Interface mutations in a minibinder against a DUF2442 domain-containing protein from Granulicella sp. 5B5

Target sequence: MLHEGNEMVETTDEELAAALERMRQEPEEPHIVEADYQRDLELFILKLSDGRRLVLPRENLQGVADATQEQAADFNIQAPGGPMGTRIWWPQLDDGMSVEGLLEGRTGNEKWMAKIQRRDAAA

Starting binder sequence: SKLYEVSLVVVERLPDGRIVERRVTRRISRDALRELLRRNNVIIAFDEPPKPEAPGQQVRFLNIRIERGGKVHNINYPLPFPAKLLQ

Predicted complex (target, then binder):
Amino acid sequence: MLHEGNEMVETTDEELAAALERMRQEPEEPHIVEADYQRDLELFILKLSDGRRLVLPRENLQGVADATQEQAADFNIQAPGGPMGTRIWWPQLDDGMSVEGLLEGRTGNEKWMAKIQRRDAAA
Amino acid sequence: SKLYEVSLVVVERLPDGRIVERRVTRRISRDALRELLRRNNVIIAFDEPPKPEAPGQQVRFLNIRIERGGKVHNINYPLPFPAKLLQ
């Protein structure tokens, strides 16, 4: 007879090891699996394949900060697996940003990054 | 006008393995939320917060709940808090 209803099912060392192995077999480079633009907040919310989220205020993104709402809302996700990796791309702006760059905190060139840093320090 | 829920959450794994949570929630304006988020340039957060792994450990995070058009985003931003986050 199998065990009855108050017995706890425990994760064995083998089950844990198998779960960890499945995690190691996932793509090494994270990529965007879902993206949403919150118009009222002017905020991009990107879900990455590894369970992280990138939350990006539009005004921090070089080029996109000065775009119209319609231009900012017109974006797509360029596919993973190429030499360039995953990007969020704005066709009307002919511009985009890589997941790798965003994870390093890069939202523009050096002048843009210095501008953002000065803006936030003065606040 | 619409308000957004922002919560300070502390999760602790007790010595006996139980998980306990403390949560303080504030409702803030659109403009206050945008200013808070703007100051952090790129926010790296999680769909699910990391759990405290060892007995006696705490995990602290800011939860921001954004709901629009039936879609709900829970943004779990691990701490320590930037000094300006809740000022």

The site centred on a target strand spanning Arg53 and Val55, which paired with the binder's third strand. The binder's helix lay against target Leu41 and Leu43 and the acidic Glu42 and Glu59, while its fifth strand faced target Asp36 and Ile45. All structures and binding outcomes were computational estimates, and none was measured. The starting binder served as the initial lead.

Leu37Glu with Ile44Met was predicted to diminish binding sharply. Binder Glu37 still lay against target Leu43, placing a charge beside a hydrophobic side chain, and Met44 kept contact with target Arg52 but lost Leu103. Either change could have weakened nonpolar packing.

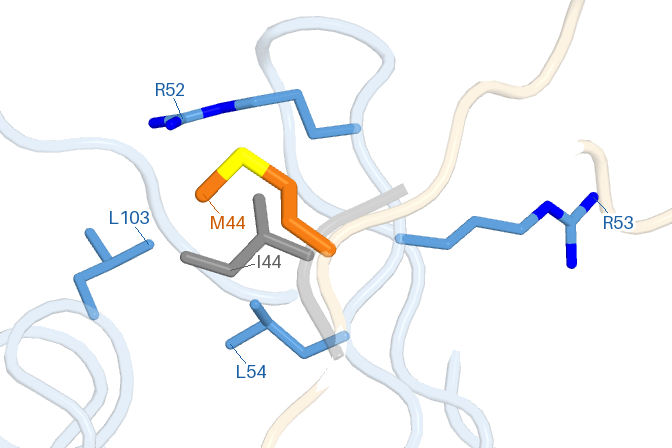
Ile44Met near target Arg52, Leu54 and Leu103, with the old side chain gray, the new one orange and target residues blue. In every panel, a dashed line is a polar contact in that particular model; the text counts only contacts that most of the models share.

Arg38Tyr with Phe46Tyr left predicted affinity essentially unchanged, and the lead was retained. Binder Tyr38 stayed against target Arg119 but gave up salt bridges to Glu59 and Asp120, a loss perhaps offset by removing a positive charge beside Arg119. Binder Tyr46 rested on target Arg52, as phenylalanine had.

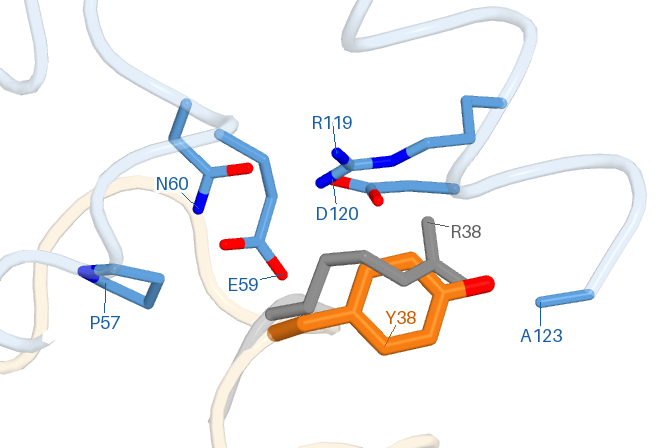
Arg38Tyr near target Glu59, Arg119 and Asp120.

Predicted affinity was much lower for Arg38Trp, Ile44Glu and His73Gln together. Binder Trp38 traded its salt bridges for packing on target Pro57 and a hydrogen bond to Glu59. Glu44 formed a salt bridge with target Arg52 but lost Leu103, and Gln73 left target Asp36, Ile45 and Arg53 for a hydrogen bond to Gln38. The new polar contacts apparently did not compensate for those lost.

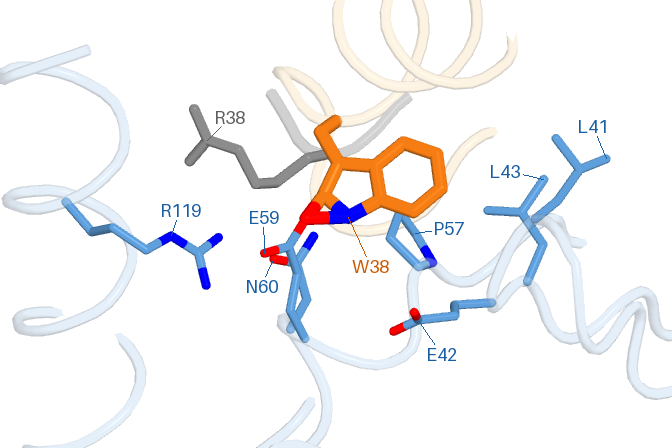
Arg38Trp near target Pro57, Glu59 and Arg119.

Arg34Gln with Ala45Thr was predicted to be tolerated, without displacing the lead. Binder Gln34 lost the salt bridge to target Glu42 and only grazed that region. Thr45 kept its backbone hydrogen bond to target Arg53 and added packing there, so the effects may have cancelled.

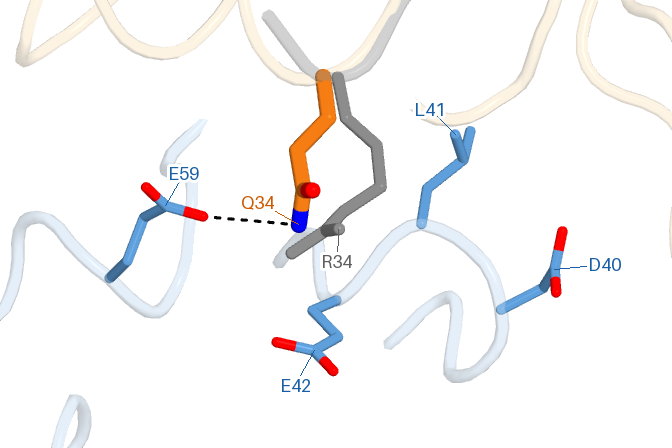
Arg34Gln near target Leu41, Glu42 and Glu59.

Phe46Tyr with His73Tyr was predicted to boost binding, and this variant became the current lead. Binder Tyr46 remained on target Arg52. Tyr73 preserved histidine's contacts with target Asp36 and Ile45, and packed against Arg53 instead of hydrogen bonding to it. A larger ring with a hydroxyl plausibly suited this mixed polar and nonpolar patch, although its contribution was not isolated.

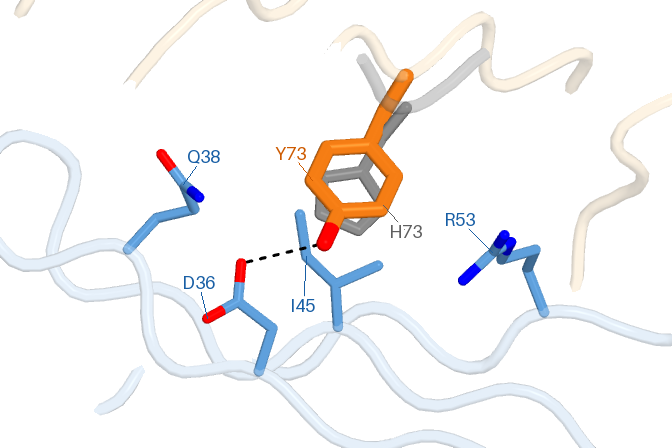
His73Tyr near target Asp36, Ile45 and Arg53.

Ala32Arg, Asn41Gly and Ile75Leu together had little effect on predicted binding and were not adopted. Binder Gly41 gave up hydrogen bonds to target Asn60, Gly105 and Thr107, while Leu75 moved from target Val55 to Arg53. Binder position 32 had no stable contact before or after.

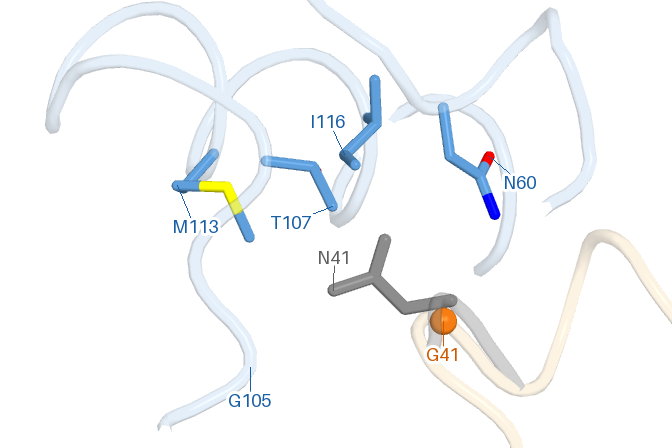
Asn41Gly near target Asn60, Gly105 and Thr107.

Val20Glu with Asn41Gly was also predicted to be neutral, leaving the lead in place. Binder position 20 had no persistent target contact, and Gly41 again shed the asparagine's hydrogen bonds. These bonds seemed to add little, perhaps because water could satisfy the same groups.

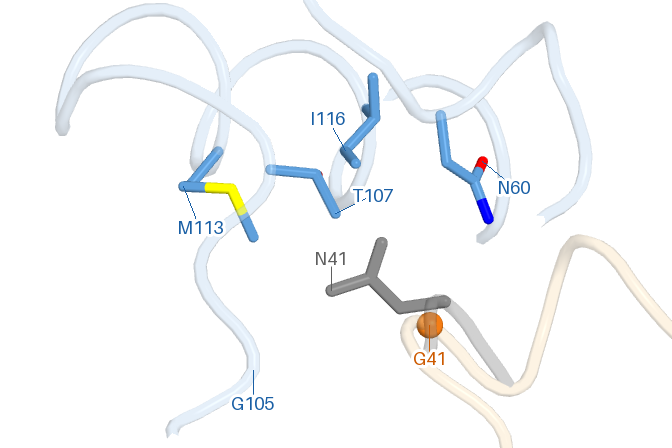
Asn41Gly with target Asn60, Gly105, Thr107, Met113 and Ile116.

The combination of Ala45Ile and Arg68Tyr was predicted to be damaging. Binder Ile45 kept the backbone pairing and added packing on target Arg53. Tyr68 retained target Gln38 and exchanged contact with Asp40 for packing and a hydrogen bond at Tyr37. These contacts offered no clear explanation for the decline.

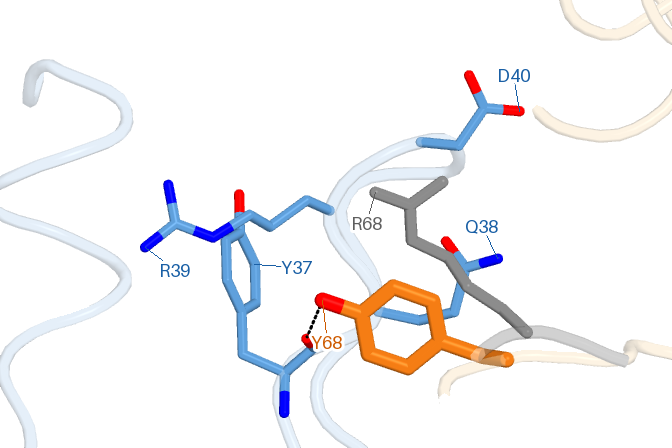
Arg68Tyr near target Tyr37, Gln38 and Asp40.

Asp47Glu with Tyr73Asn lowered predicted affinity. Binder Glu47 maintained the salt bridges to target Lys47 and Arg53, whereas Asn73 touched only target Ile45, losing Asp36 and Arg53. The shorter reach at position 73 was the likelier cause.

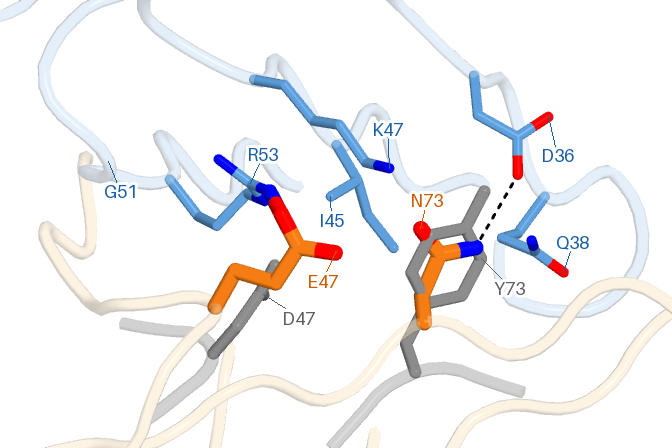
Tyr73Asn and Asp47Glu near target Asp36, Ile45, Lys47 and Arg53.

Predicted affinity was higher with Arg34Lys, Asn41Gly and Arg68Glu, and all three were carried into the new lead. Binder Lys34 kept the salt bridges that arginine had made with target Glu42 and Glu59 in the preceding lead, but lost a hydrogen bond to the Leu41 backbone. Gly41 made only glancing contacts, and Glu68 stayed on target Gln38 despite the nearby like charge of Asp40. Binder Lys71 gained packing on target Asp36, but the source of the improvement remained unclear.

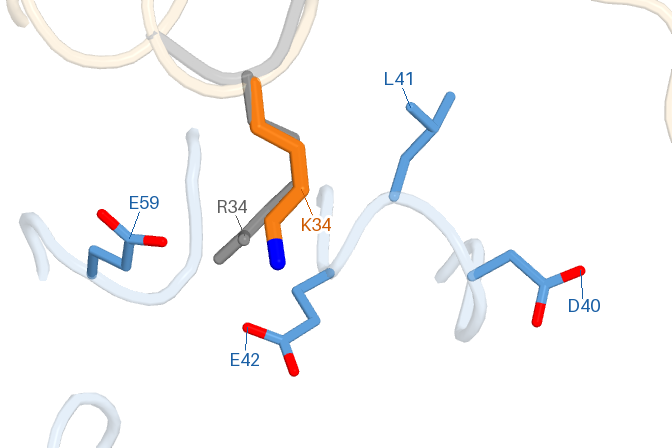
Arg34Lys near target Leu41, Glu42 and Glu59.

Leu33Glu with Glu68Leu was predicted to be severely damaging. Binder Leu68 kept contact with target Gln38 and removed the like-charge pairing with Asp40. Glu33, however, put a carboxylate against target Leu41, where leucine had provided a hydrophobic match, and this may have been the costlier change.

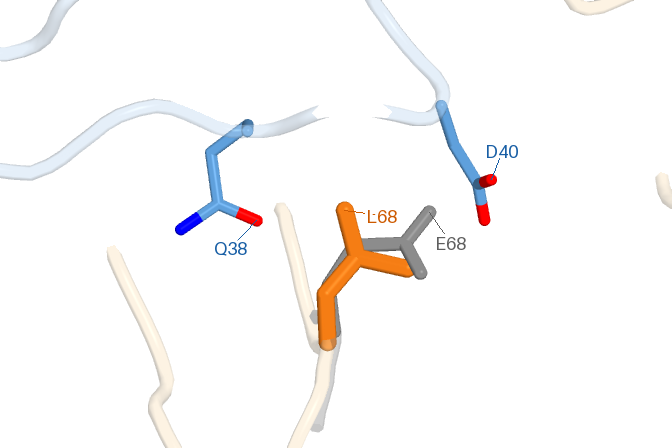
Glu68Leu near target Gln38 and Asp40.

Together, Tyr46Leu, Val59Leu and Tyr73Thr were predicted to diminish binding. Binder Leu46 lost target Arg52, and Thr73 lost the hydrogen bond to target Asp36 and scarcely reached Ile45 or Arg53. Binder position 59 made no stable contact, pointing to removal of one or both rings as the cause.

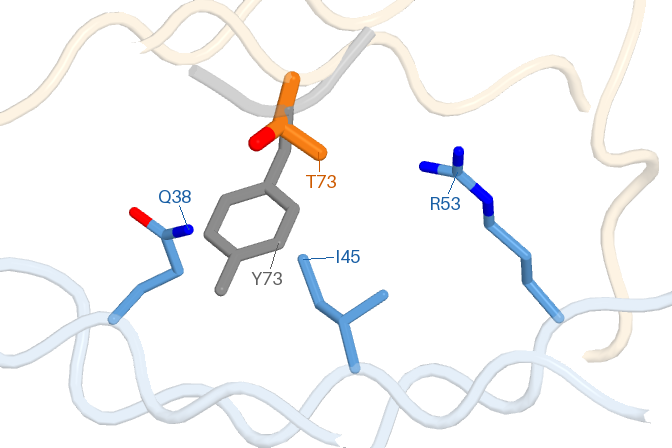
Tyr73Thr near target Gln38, Ile45 and Arg53, with the old binder superimposed on the new pose.

Gly41Gln, Tyr73His and Phe81Asp gave a variant with lower predicted affinity. Binder Gln41 gained a backbone hydrogen bond to target Asn60 and packing on Met113 and Ile116, while position 81 remained without steady contacts. His73 again hydrogen bonded to target Arg53 instead of packing on it. The result was consistent with a preference for tyrosine at 73, but did not establish one.

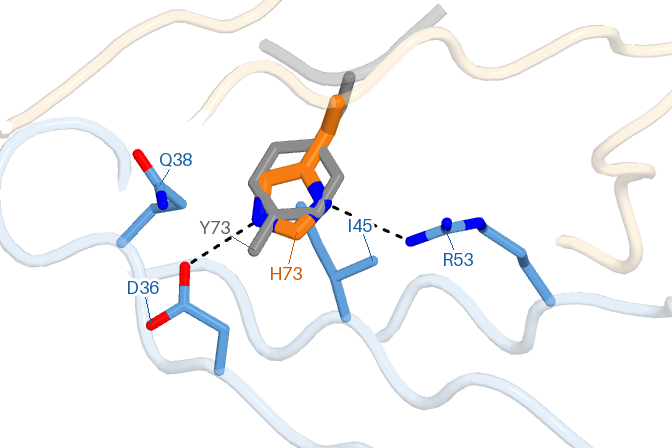
Tyr73His near target Asp36, Ile45 and Arg53.

Binding was predicted to weaken with Pro15Ala, Arg18Thr and Tyr46Leu. Only binder position 46 had been in steady contact with the target, and leucine there again lost Arg52, merely brushing Gly51. This suggested that a flat aromatic ring suited the arginine better, although the other mutations could have affected the binder's fold.

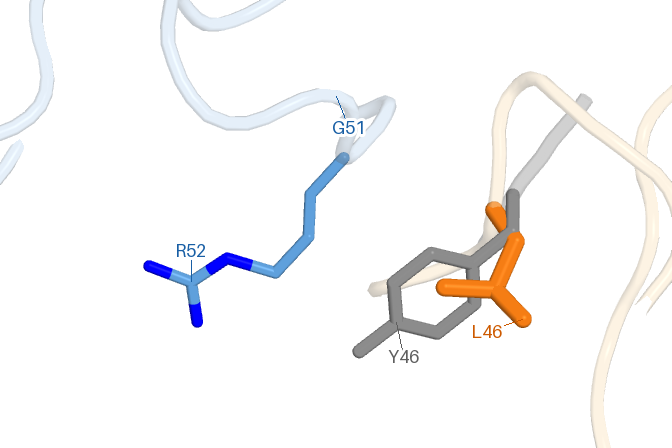
Tyr46Leu near target Gly51 and Arg52.

Val42Thr with Ile44Leu was likewise predicted to reduce affinity. Binder Thr42 kept target Leu56 but lost Leu102 and Gly105, whereas Leu44 retained target Arg52, Leu54 and Leu103. Replacing a methyl group with a hydroxyl in this leucine-rich patch was a plausible cause, though the altered branching at 44 may have contributed.

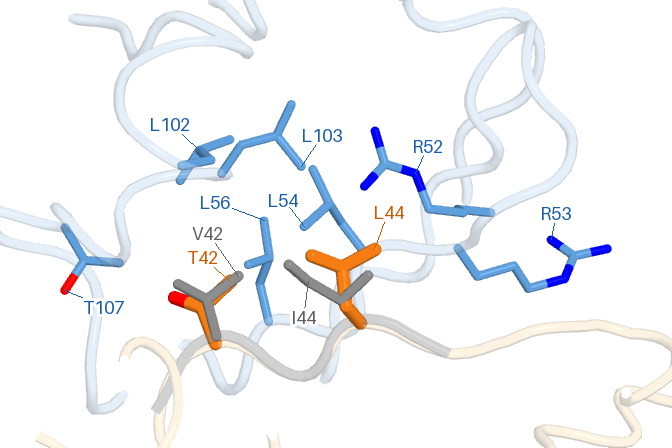
Val42Thr and Ile44Leu near target Leu54, Leu56, Leu102 and Leu103.

A large fall in predicted affinity followed Leu33Arg, Arg38Phe and Tyr73Arg, and the binder shifted on the target. Binder Arg33 reached target Glu59 but brought a charged side chain against Leu41 and Leu43, while Phe38 made no stable contact. Arg73 formed a salt bridge with target Asp36, yet lost the ring's packing and sat near the like-charged Arg53. Binder Lys34 also lost target Leu41 and Glu42, so no single cause could be assigned.

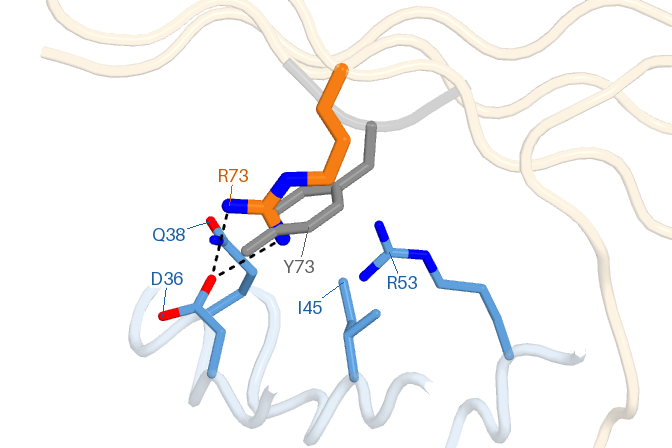
Tyr73Arg near target Asp36, Ile45 and Arg53.

Lys34His, Arg39Lys and Glu68Ser were predicted to diminish binding greatly. Binder His34 lost the salt bridges to target Glu42 and Glu59, Lys39 lost a hydrogen bond to the target Asp120 backbone, and Ser68 hydrogen bonded to target Gln38 in place of packing on it. Binder Lys71 and Tyr73 also lost packing on target Asp36. Because glutamine at 34 had been tolerated in an earlier variant, the missing charge alone was unlikely to explain the drop.

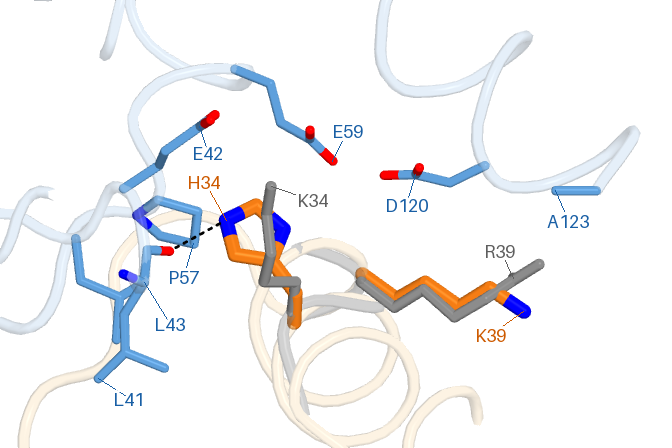
Lys34His and Arg39Lys near target Glu42, Glu59 and Asp120.

The best design overall carried Arg34Lys, Asn41Gly, Phe46Tyr, Arg68Glu and His73Tyr. Its predicted binding was much stronger than that of the starting binder, and its interface was modelled with confidence.

Final binder sequence: SKLYEVSLVVVERLPDGRIVERRVTRRISRDALKELLRRNGVIIAYDEPPKPEAPGQQVRFLNIRIEEGGKVYNINYPLPFPAKLLQ

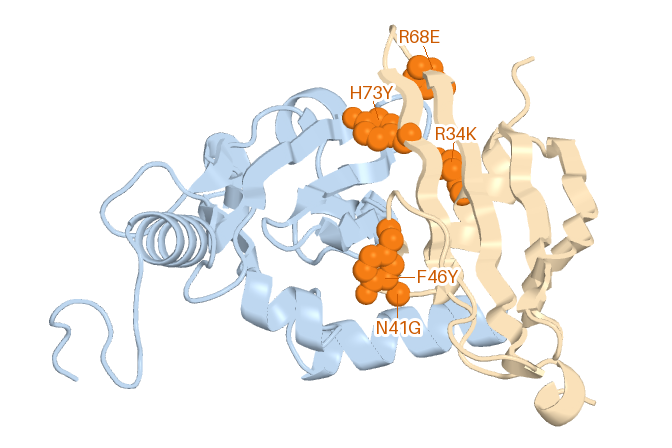
The final complex, with the target pale blue, the binder pale orange and side chains that differ from the start as orange spheres.

Although no mutation was tested alone, the predictions favored a binder that paired its backbone at Ile43 and Ala45 with target Val55 and Arg53 and flanked this pairing with hydrophobic side chains. Binder Leu33 and Leu37 covered target Leu41 and Leu43, while Val42 and Ile44 met target Leu54, Leu56, Leu102 and Leu103. The preferred designs also had an aromatic ring at binder position 46 against target Arg52, and tyrosine at 73 spanning target Asp36, Ile45 and Arg53.

Around these contacts, the favored design placed Lys34, Arg38 and Arg39 toward target Glu42, Glu59 and Asp120, and Asp47 toward target Lys47 and Arg53, although the charges at 34 and 38 appeared replaceable in some combinations. Glycine sufficed at binder position 41, and glutamate at 68 was accommodated despite target Asp40. The predictions argued against charged or polar side chains at binder positions 33, 37, 42 and 44, leucine at 46, and small or positively charged side chains at 73, even where a substitution added a salt bridge.